Varying a minibinder against an archaeal THUMP domain

The target was the THUMP domain of tRNA (guanine(10)-N2)-dimethyltransferase from Methanocaldococcus jannaschii.

Target sequence: EGHRIIFRYNLEEKSVDLVDKIVNDFINSFKDFVANIDYPDIDESKSYAVRVLKLHKDEFTKSIDSLRIEKEIGGIIKLKTNAKVNLTKPDILVRVVILENTFFISNVL

Starting minibinder, 84 residues: SKRARGHYYMFFTGKGKPIIVTVEDENLTLVEVIFLIILVVIREKFKDGILSLKKIAESLEILVEKFGEEYRETAEEFLEELKQ

Predicted starting complex, target first:
Amino acid sequence: EGHRIIFRYNLEEKSVDLVDKIVNDFINSFKDFVANIDYPDIDESKSYAVRVLKLHKDEFTKSIDSLRIEKEIGGIIKLKTNAKVNLTKPDILVRVVILENTFFISNVL
Amino acid sequence: SKRARGHYYMFFTGKGKPIIVTVEDENLTLVEVIFLIILVVIREKFKDGILSLKKIAESLEILVEKFGEEYRETAEEFLEELKQ
């Protein structure tokens, strides 16, 4: 039995300018991304919660409201899946991890 | 734990196109895959001079606290690799 992990990794070098507009544009782009992916394991028979984890605080991440992200992303997933939200014991935990200007989201737990 | 099979873990860099990861290993959980992807990004930010070893150690402690103590040995080995 073998293990195979296929990673496709693409980082673009950019200067970072952390103004309010840039941060809001990032969040809106992330919301658009979340709205356009599928959640095949989250359906009406399941409950879920969205949890944000910041790996540290810096000038970029200090302006990001974790509760706002959790609510907005949760709302998008609710609209797409019609699943129930359960903040304490969800069947599926959708993790949003923030590392500098990089957001990670699992679409299946 | 759910096992990763044909699932995609996606992450969004604020600078450009999302990075899509395809996992085909039935023996890894989704949590394990997410943890490994985060380590890949940490390594790249270290190589680019964006993250110091001190900040990486802090981030790894947070990851272990949230993902579970079973990841501590992996995080410690990763940090030692970066010091080489």
């Amino acid at each position: 039995e073998g293990h195979r992990i296929i990673f496709r990794y693409n980082l673009e070098e950019k200067s970072v300018d952390l103004v309010d507009k840039i941060v809001n544009d990032f969040i809106n782009s992330f919301k658009d991304f979340v709205a356009n992916i599928d959640y095949p394991d989250i359906d009406e028979s399941k409950s879920y919660a969205v949890r944000v984890l910041k790996l540290h605080k810096d000038e970029f991440t200090k302006s990001i409201d974790s509760l706002r992200i959790e609510k907005e992303i949760g709302g998008i997933i609710k609209l797409k899946t019609n699943a129930k939200v359960n903040l304490t014991k969800p069947d599926i935990l959708v993790r949003v991890v923030i590392l500098e200007n990089t957001f990670f989201i699992s679409n299946v737990l | 734990s759910k096992r990763a099979r044909g699932h995609y873990y996606m992450f969004f860099t604020g600078k450009g196109k999302p990075i899509i990861v395809t996992v085909e290993d039935e023996n890894l959980t989704l949590v394990e895959v997410i943890f490994l992807i985060i380590l890949v990004v940490i390594r790249e930010k270290f190589k680019d001079g964006i993250l110091s070893l001190k900040k990486i150690a802090e981030s790894l402690e947070i990851l272990v606290e949230k993902f579970g103590e079973e990841y501590r040995e992996t995080a410690e080995e990763f940090l030692e690799e970066l010091k080489q």

All structures and outcomes here are computed predictions, and none was measured in an experiment.

The first variant made two mutations in the binder, Y9→F + I62→E, and predicted affinity fell. They removed a hydroxyl from the first strand and replaced a hydrophobic side chain in the second helix with an acid. Neither design could be placed reliably on the target, so contacts could not explain the difference. The start remained the incumbent, the best design so far.

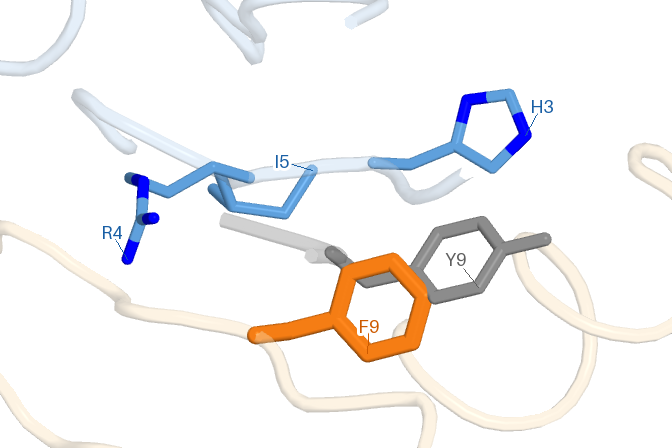
Y9→F near target H3, R4 and I5, with the old binder laid onto the new pose, the old side chain in gray, the new one in orange and target residues in blue. Each close-up shows one of several predicted models, with close polar atoms joined by dashes; the text counts only contacts that most of the models share.

With V31→D, in the binder's first helix, predicted affinity rose sharply. The binder now had a defined position, in which the aspartate formed a salt bridge with target R95. Valine has no way to pair with an arginine's charge, so the new bridge plausibly anchored the helix. This variant became the incumbent.

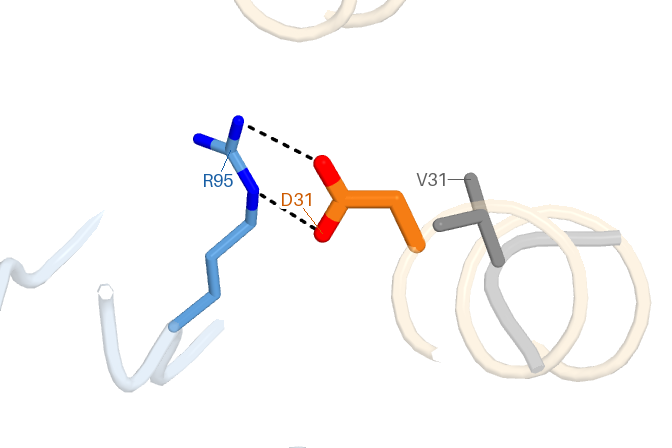
V31→D beside target R95.

S1→Y + F11→M had a strongly negative predicted effect. Binder position 1 made no lasting contact in either form. On the first strand, F11 had only grazed target T102 and F103, whereas the methionine lay against target I6 and R8 and made a backbone hydrogen bond with I6. The binder shifted, taking its I34 and I37 off target F104. Losing that hydrophobic packing may have outweighed the new contacts.

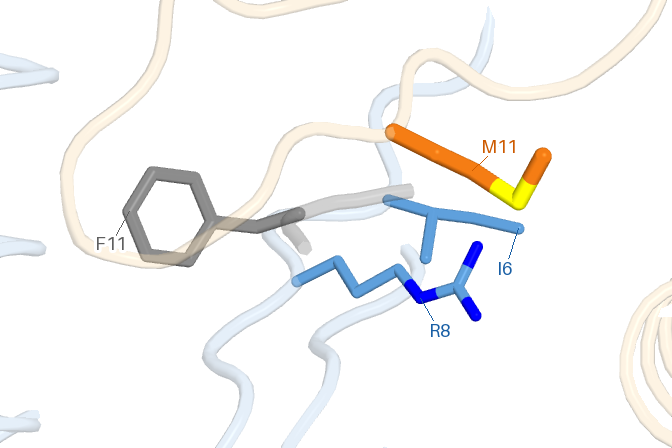
F11→M with target I6 and R8, the old binder laid onto the new pose.

Next came F11→N + I50→E, for which predicted affinity fell steeply. Both original residues had made only light contact, F11 with target T102 and F103 and the loop residue I50 with target E100, yet the variant had no dependable placement. An acid near E100 could be repelled, and asparagine suits a strand less well than phenylalanine does. Either might have been responsible.

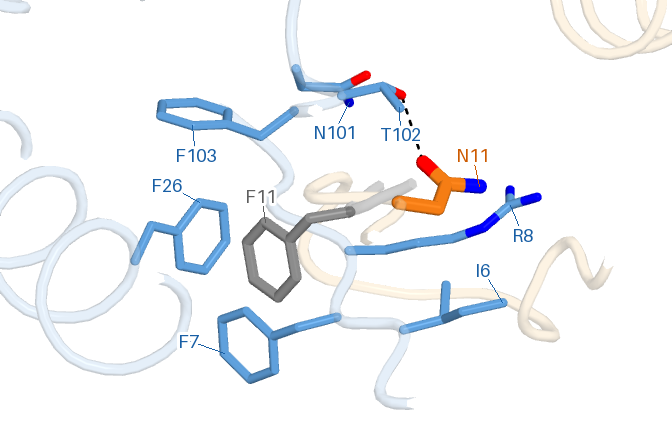
F11→N among target residues including F26, T102 and F103.

The predicted effect of D31→E + I38→F, both in the first helix, was also strongly negative. In the incumbent, D31 paired with target R95 and I38 nestled against target V97 and F104. With both side chains enlarged, no clear binding arrangement emerged. Charge and hydrophobic character were preserved, which suggests that size or shape mattered at one site or both.

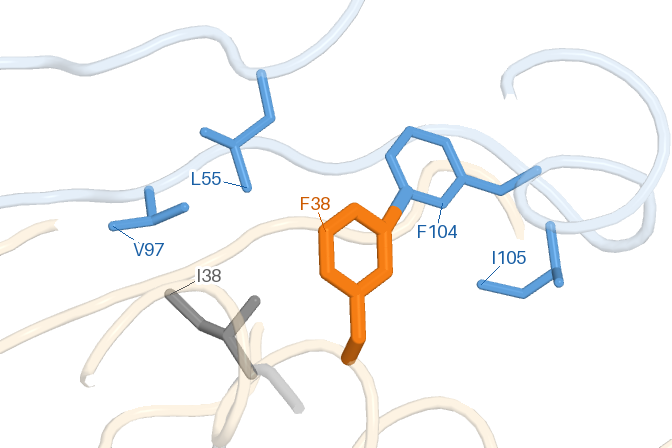
I38→F with target L55, V97, F104 and I105.

K66→F, in the second helix, lowered predicted affinity by a wide margin. The lysine had rested on target L53. The phenylalanine reached target R51, L53, R95 and V97, and its backbone hydrogen-bonded to R95. Meanwhile, binder S59 lost its packing and hydrogen bond with target L55. The ring may have won its extra contacts by unseating another part of its own helix.

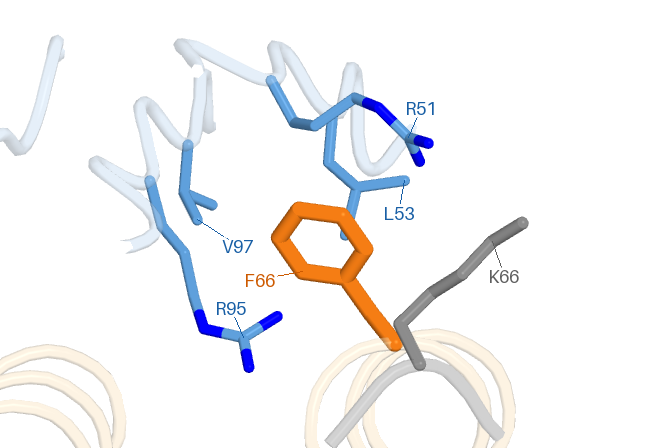
K66→F with target R51, L53, R95 and V97.

For Y9→H + I38→Y, predicted affinity dropped heavily. Binder Y9 had just brushed target I105, while I38 sat against target V97 and F104, and the variant could not be positioned with confidence. As with phenylalanine, an aromatic ring at position 38 may have been too bulky, though neither was tested alone.

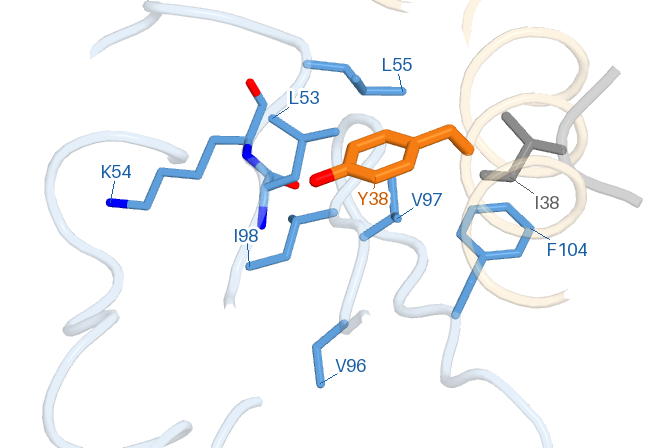
I38→Y near target L55, V97 and F104, with the variant laid onto the earlier design's pose.

The single mutation K45→L had a large negative predicted effect. From the first helix, the lysine had leaned on target L99, formed a salt bridge with E100 and hydrogen-bonded to T102. Leucine offers a greasy surface but can make neither polar interaction, which may be why the variant had no well-defined place on the target.

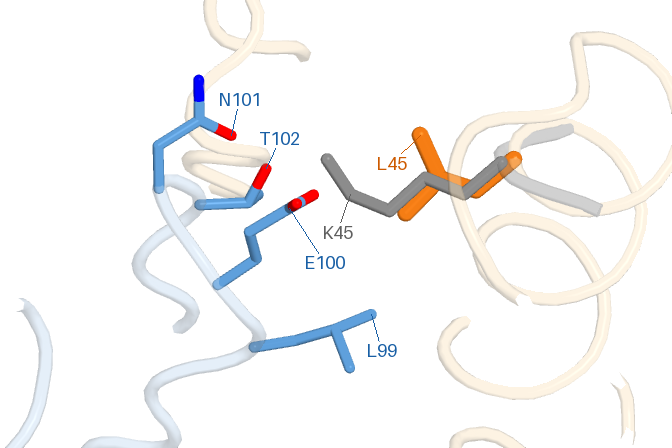
K45→L with target L99, E100, N101 and T102, the variant laid onto the earlier design's pose.

Predicted affinity fell with S1→E + D31→N. Position 1 again had no stable partner. Asparagine resembles aspartate in size but is neutral, and the salt bridge to target R95 dwindled to a glancing touch. Binder S59 also stopped packing against target L55, although a few contacts formed elsewhere. The missing charge at position 31 seemed the likelier cause.

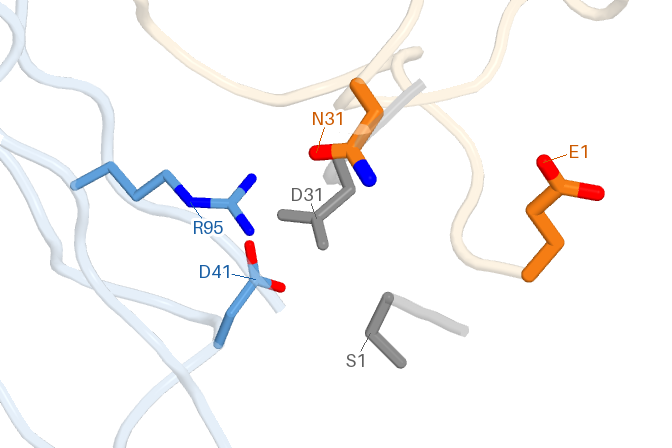
D31→N and S1→E, with target D41 and R95.

L51→V, in the loop between the helices, brought a steep fall in predicted affinity. Leucine had met the hydrophobic target L99, whereas the shorter valine met the charged E100. The binder moved, pairing the backbone of its H7 with target G2 and R4 and withdrawing its I34 and I37 from target F104. Leucine's reach may have helped to hold the earlier arrangement.

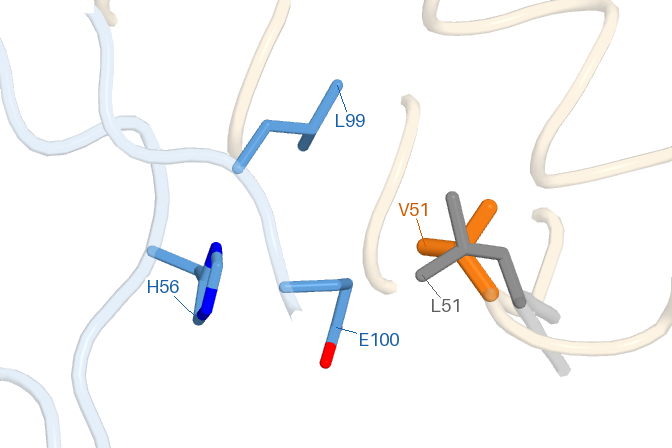
L51→V with target H56, L99 and E100.

F11→I had a positive predicted effect. Where phenylalanine had skimmed target T102 and F103, isoleucine packed against F104. The binder shifted, bringing its M10 onto target F26 and S29 and its F12 onto target D25. Isoleucine is hydrophobic and branches close to the backbone, a shape that favors strands and may have seated this one better. The new incumbent carried D31 and I11.

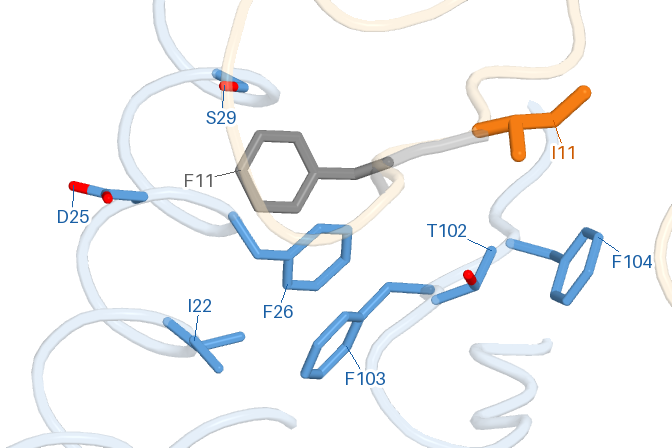
F11→I with target residues including F26, T102, F103 and F104.

When I38→A was made on that background, predicted affinity went down. Alanine still touched target F104 but no longer reached V97. The binder's second helix lost contacts too, including the salt bridge from K55 to target D58 and the packing of I62 against target L53. Together with the aromatic variants, this suggested a site suited to a medium-sized aliphatic side chain.

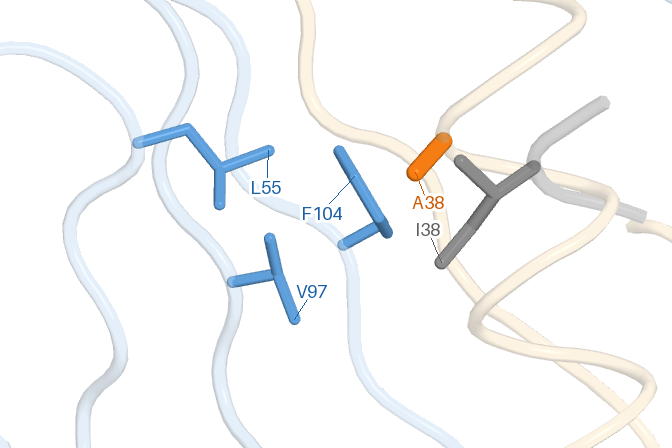
I38→A with target L55, V97 and F104.

For K45→R, the predicted effect was negative. Arginine kept the salt bridge with target E100 and the hydrogen bond to T102, and it reached target Y9 and the backbone of L99. However, lysine's packing on L99 and E100 and its hydrogen bond to N101 were gone, as was the backbone bond from binder G14 to target N101. Positive charge alone was apparently not enough, and the slimmer lysine may fit this turn better.

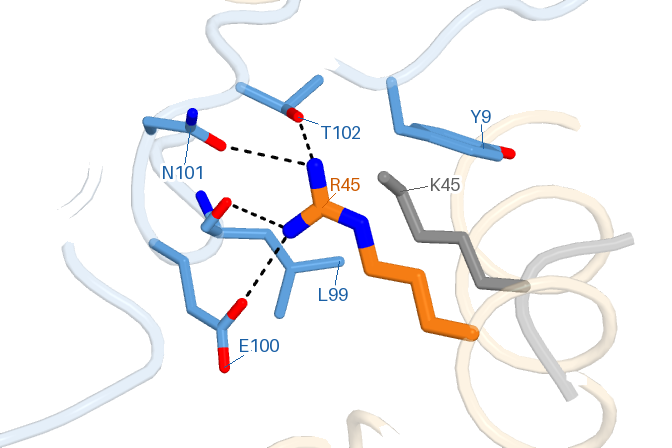
K45→R with target Y9, L99, E100, N101 and T102.

H7→N, just before the first strand, reduced predicted affinity. Histidine had lightly touched target D41, N107, V108 and L109, and asparagine grazed only D41 and N107. The binder shifted, its G14 and K45 lost their hydrogen bonds to target N101, and its K2 came close to the like-charged target K46. These distant changes may have mattered more than the faint local ones.

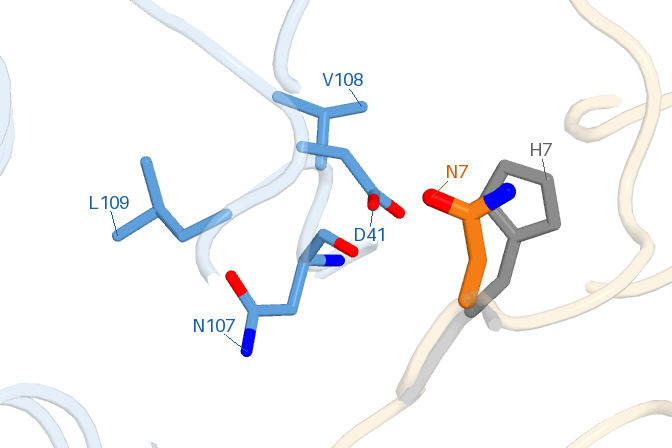
H7→N with target D41, N107, V108 and L109.

With T13→Y + I34→L, predicted affinity rose. In the loop after the first strand, threonine had hardly reached target N101 and T102, while tyrosine lay against T102. In the first helix, position 34 traded target F104 for R95, and binder D31 added packing to its salt bridge with that arginine. Closer cover of either T102 or R95 could explain the gain, and the two mutations were not separated. Both joined the incumbent.

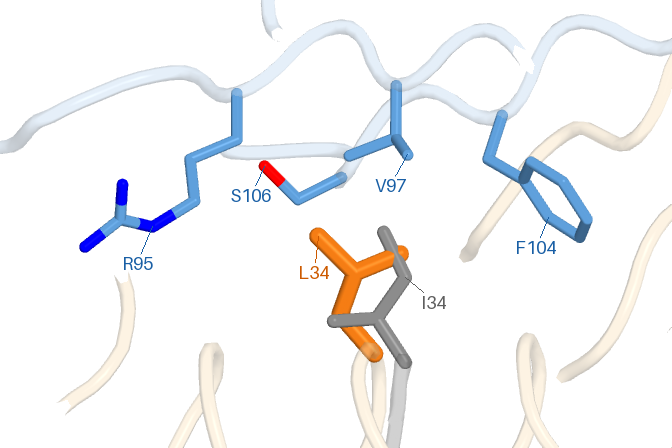
I34→L with target R95, V97, F104 and S106.

Y9→S + S59→W sent predicted affinity far down. Binder Y9 had been resting on target S106, and S59 had tucked against target L55 and hydrogen-bonded to its backbone. The variant had no reliable placement. Serine at position 9 gave up a broad packing surface, while tryptophan at 59 put a large ring where a small hydroxyl had fitted. Either could have done the damage.

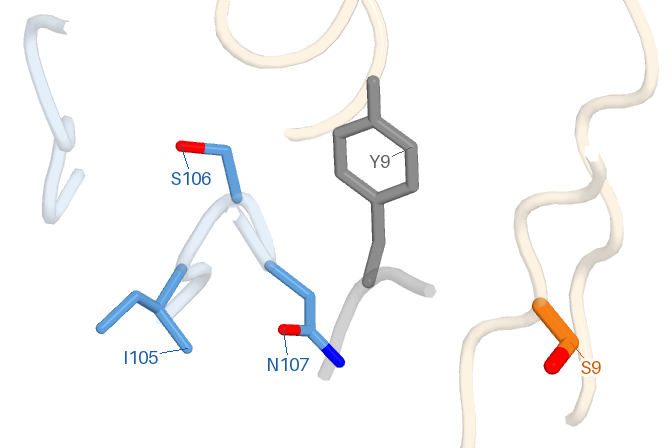
Y9→S with target I105, S106 and N107, the variant laid onto the earlier design's pose.

The predicted effect of R5→Y + D31→N was strongly negative. Binder position 5 had no consistent target contact before or after. Asparagine again kept only a faint touch on target R95, without the packing or the salt bridge. The binder shifted, so that its Y8 lost target F33 and a backbone bond to N107, and its M10 left target F26. This fitted an anchoring role for D31, though R5→Y may have contributed.

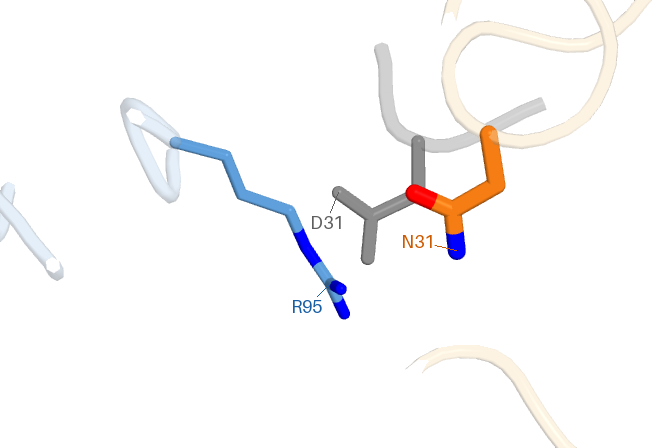
D31→N beside target R95.

The best design overall carried V31→D + F11→I + T13→Y + I34→L. Its predicted affinity was far above that of the start, and its interface was modelled with confidence.

Final sequence: SKRARGHYYMIFYGKGKPIIVTVEDENLTLDEVLFLIILVVIREKFKDGILSLKKIAESLEILVEKFGEEYRETAEEFLEELKQ

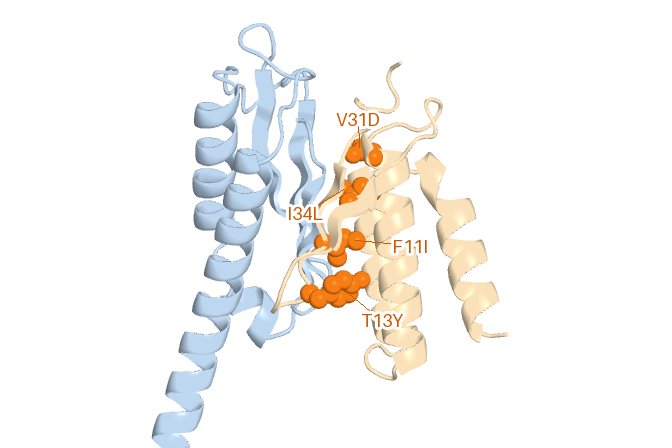
The whole final complex, with the target in pale blue, the binder in pale orange and the side chains that differ from the start as orange spheres.

Against this target, the predictions favor a binder that lays a strand alongside the target's own. Binder Y8, M10, F12 and G14 made backbone hydrogen bonds with target N107, I105, F103 and N101, while the side chains of Y8, M10 and F12 covered the target helix around F26 and F33. Isoleucine was preferred at binder position 11, where it joined I37, I38 and V41 around target F104. Binder Y13 and L34 were favored as a pair.

Around that hydrophobic center, the predictions favor closely sized side chains on the binder: aspartate at 31 for target R95, isoleucine at 38 for V97 and F104, lysine at 45 for the turn from L99 to T102, and leucine at 51 for L99. They also favor keeping H7 and leaving the second helix seated, with K55 at target D58, S59 at target L55, and I62 and K66 at target L53.

The changes to avoid, on these predictions, are shortening binder position 38 or 51, putting leucine or arginine at 45, and placing phenylalanine at 66. Paired mutations also argue, less directly, against asparagine or glutamate at 31 and large rings at 38 or 59. A mutation that adds contacts is best judged by what it displaces across the rest of the interface.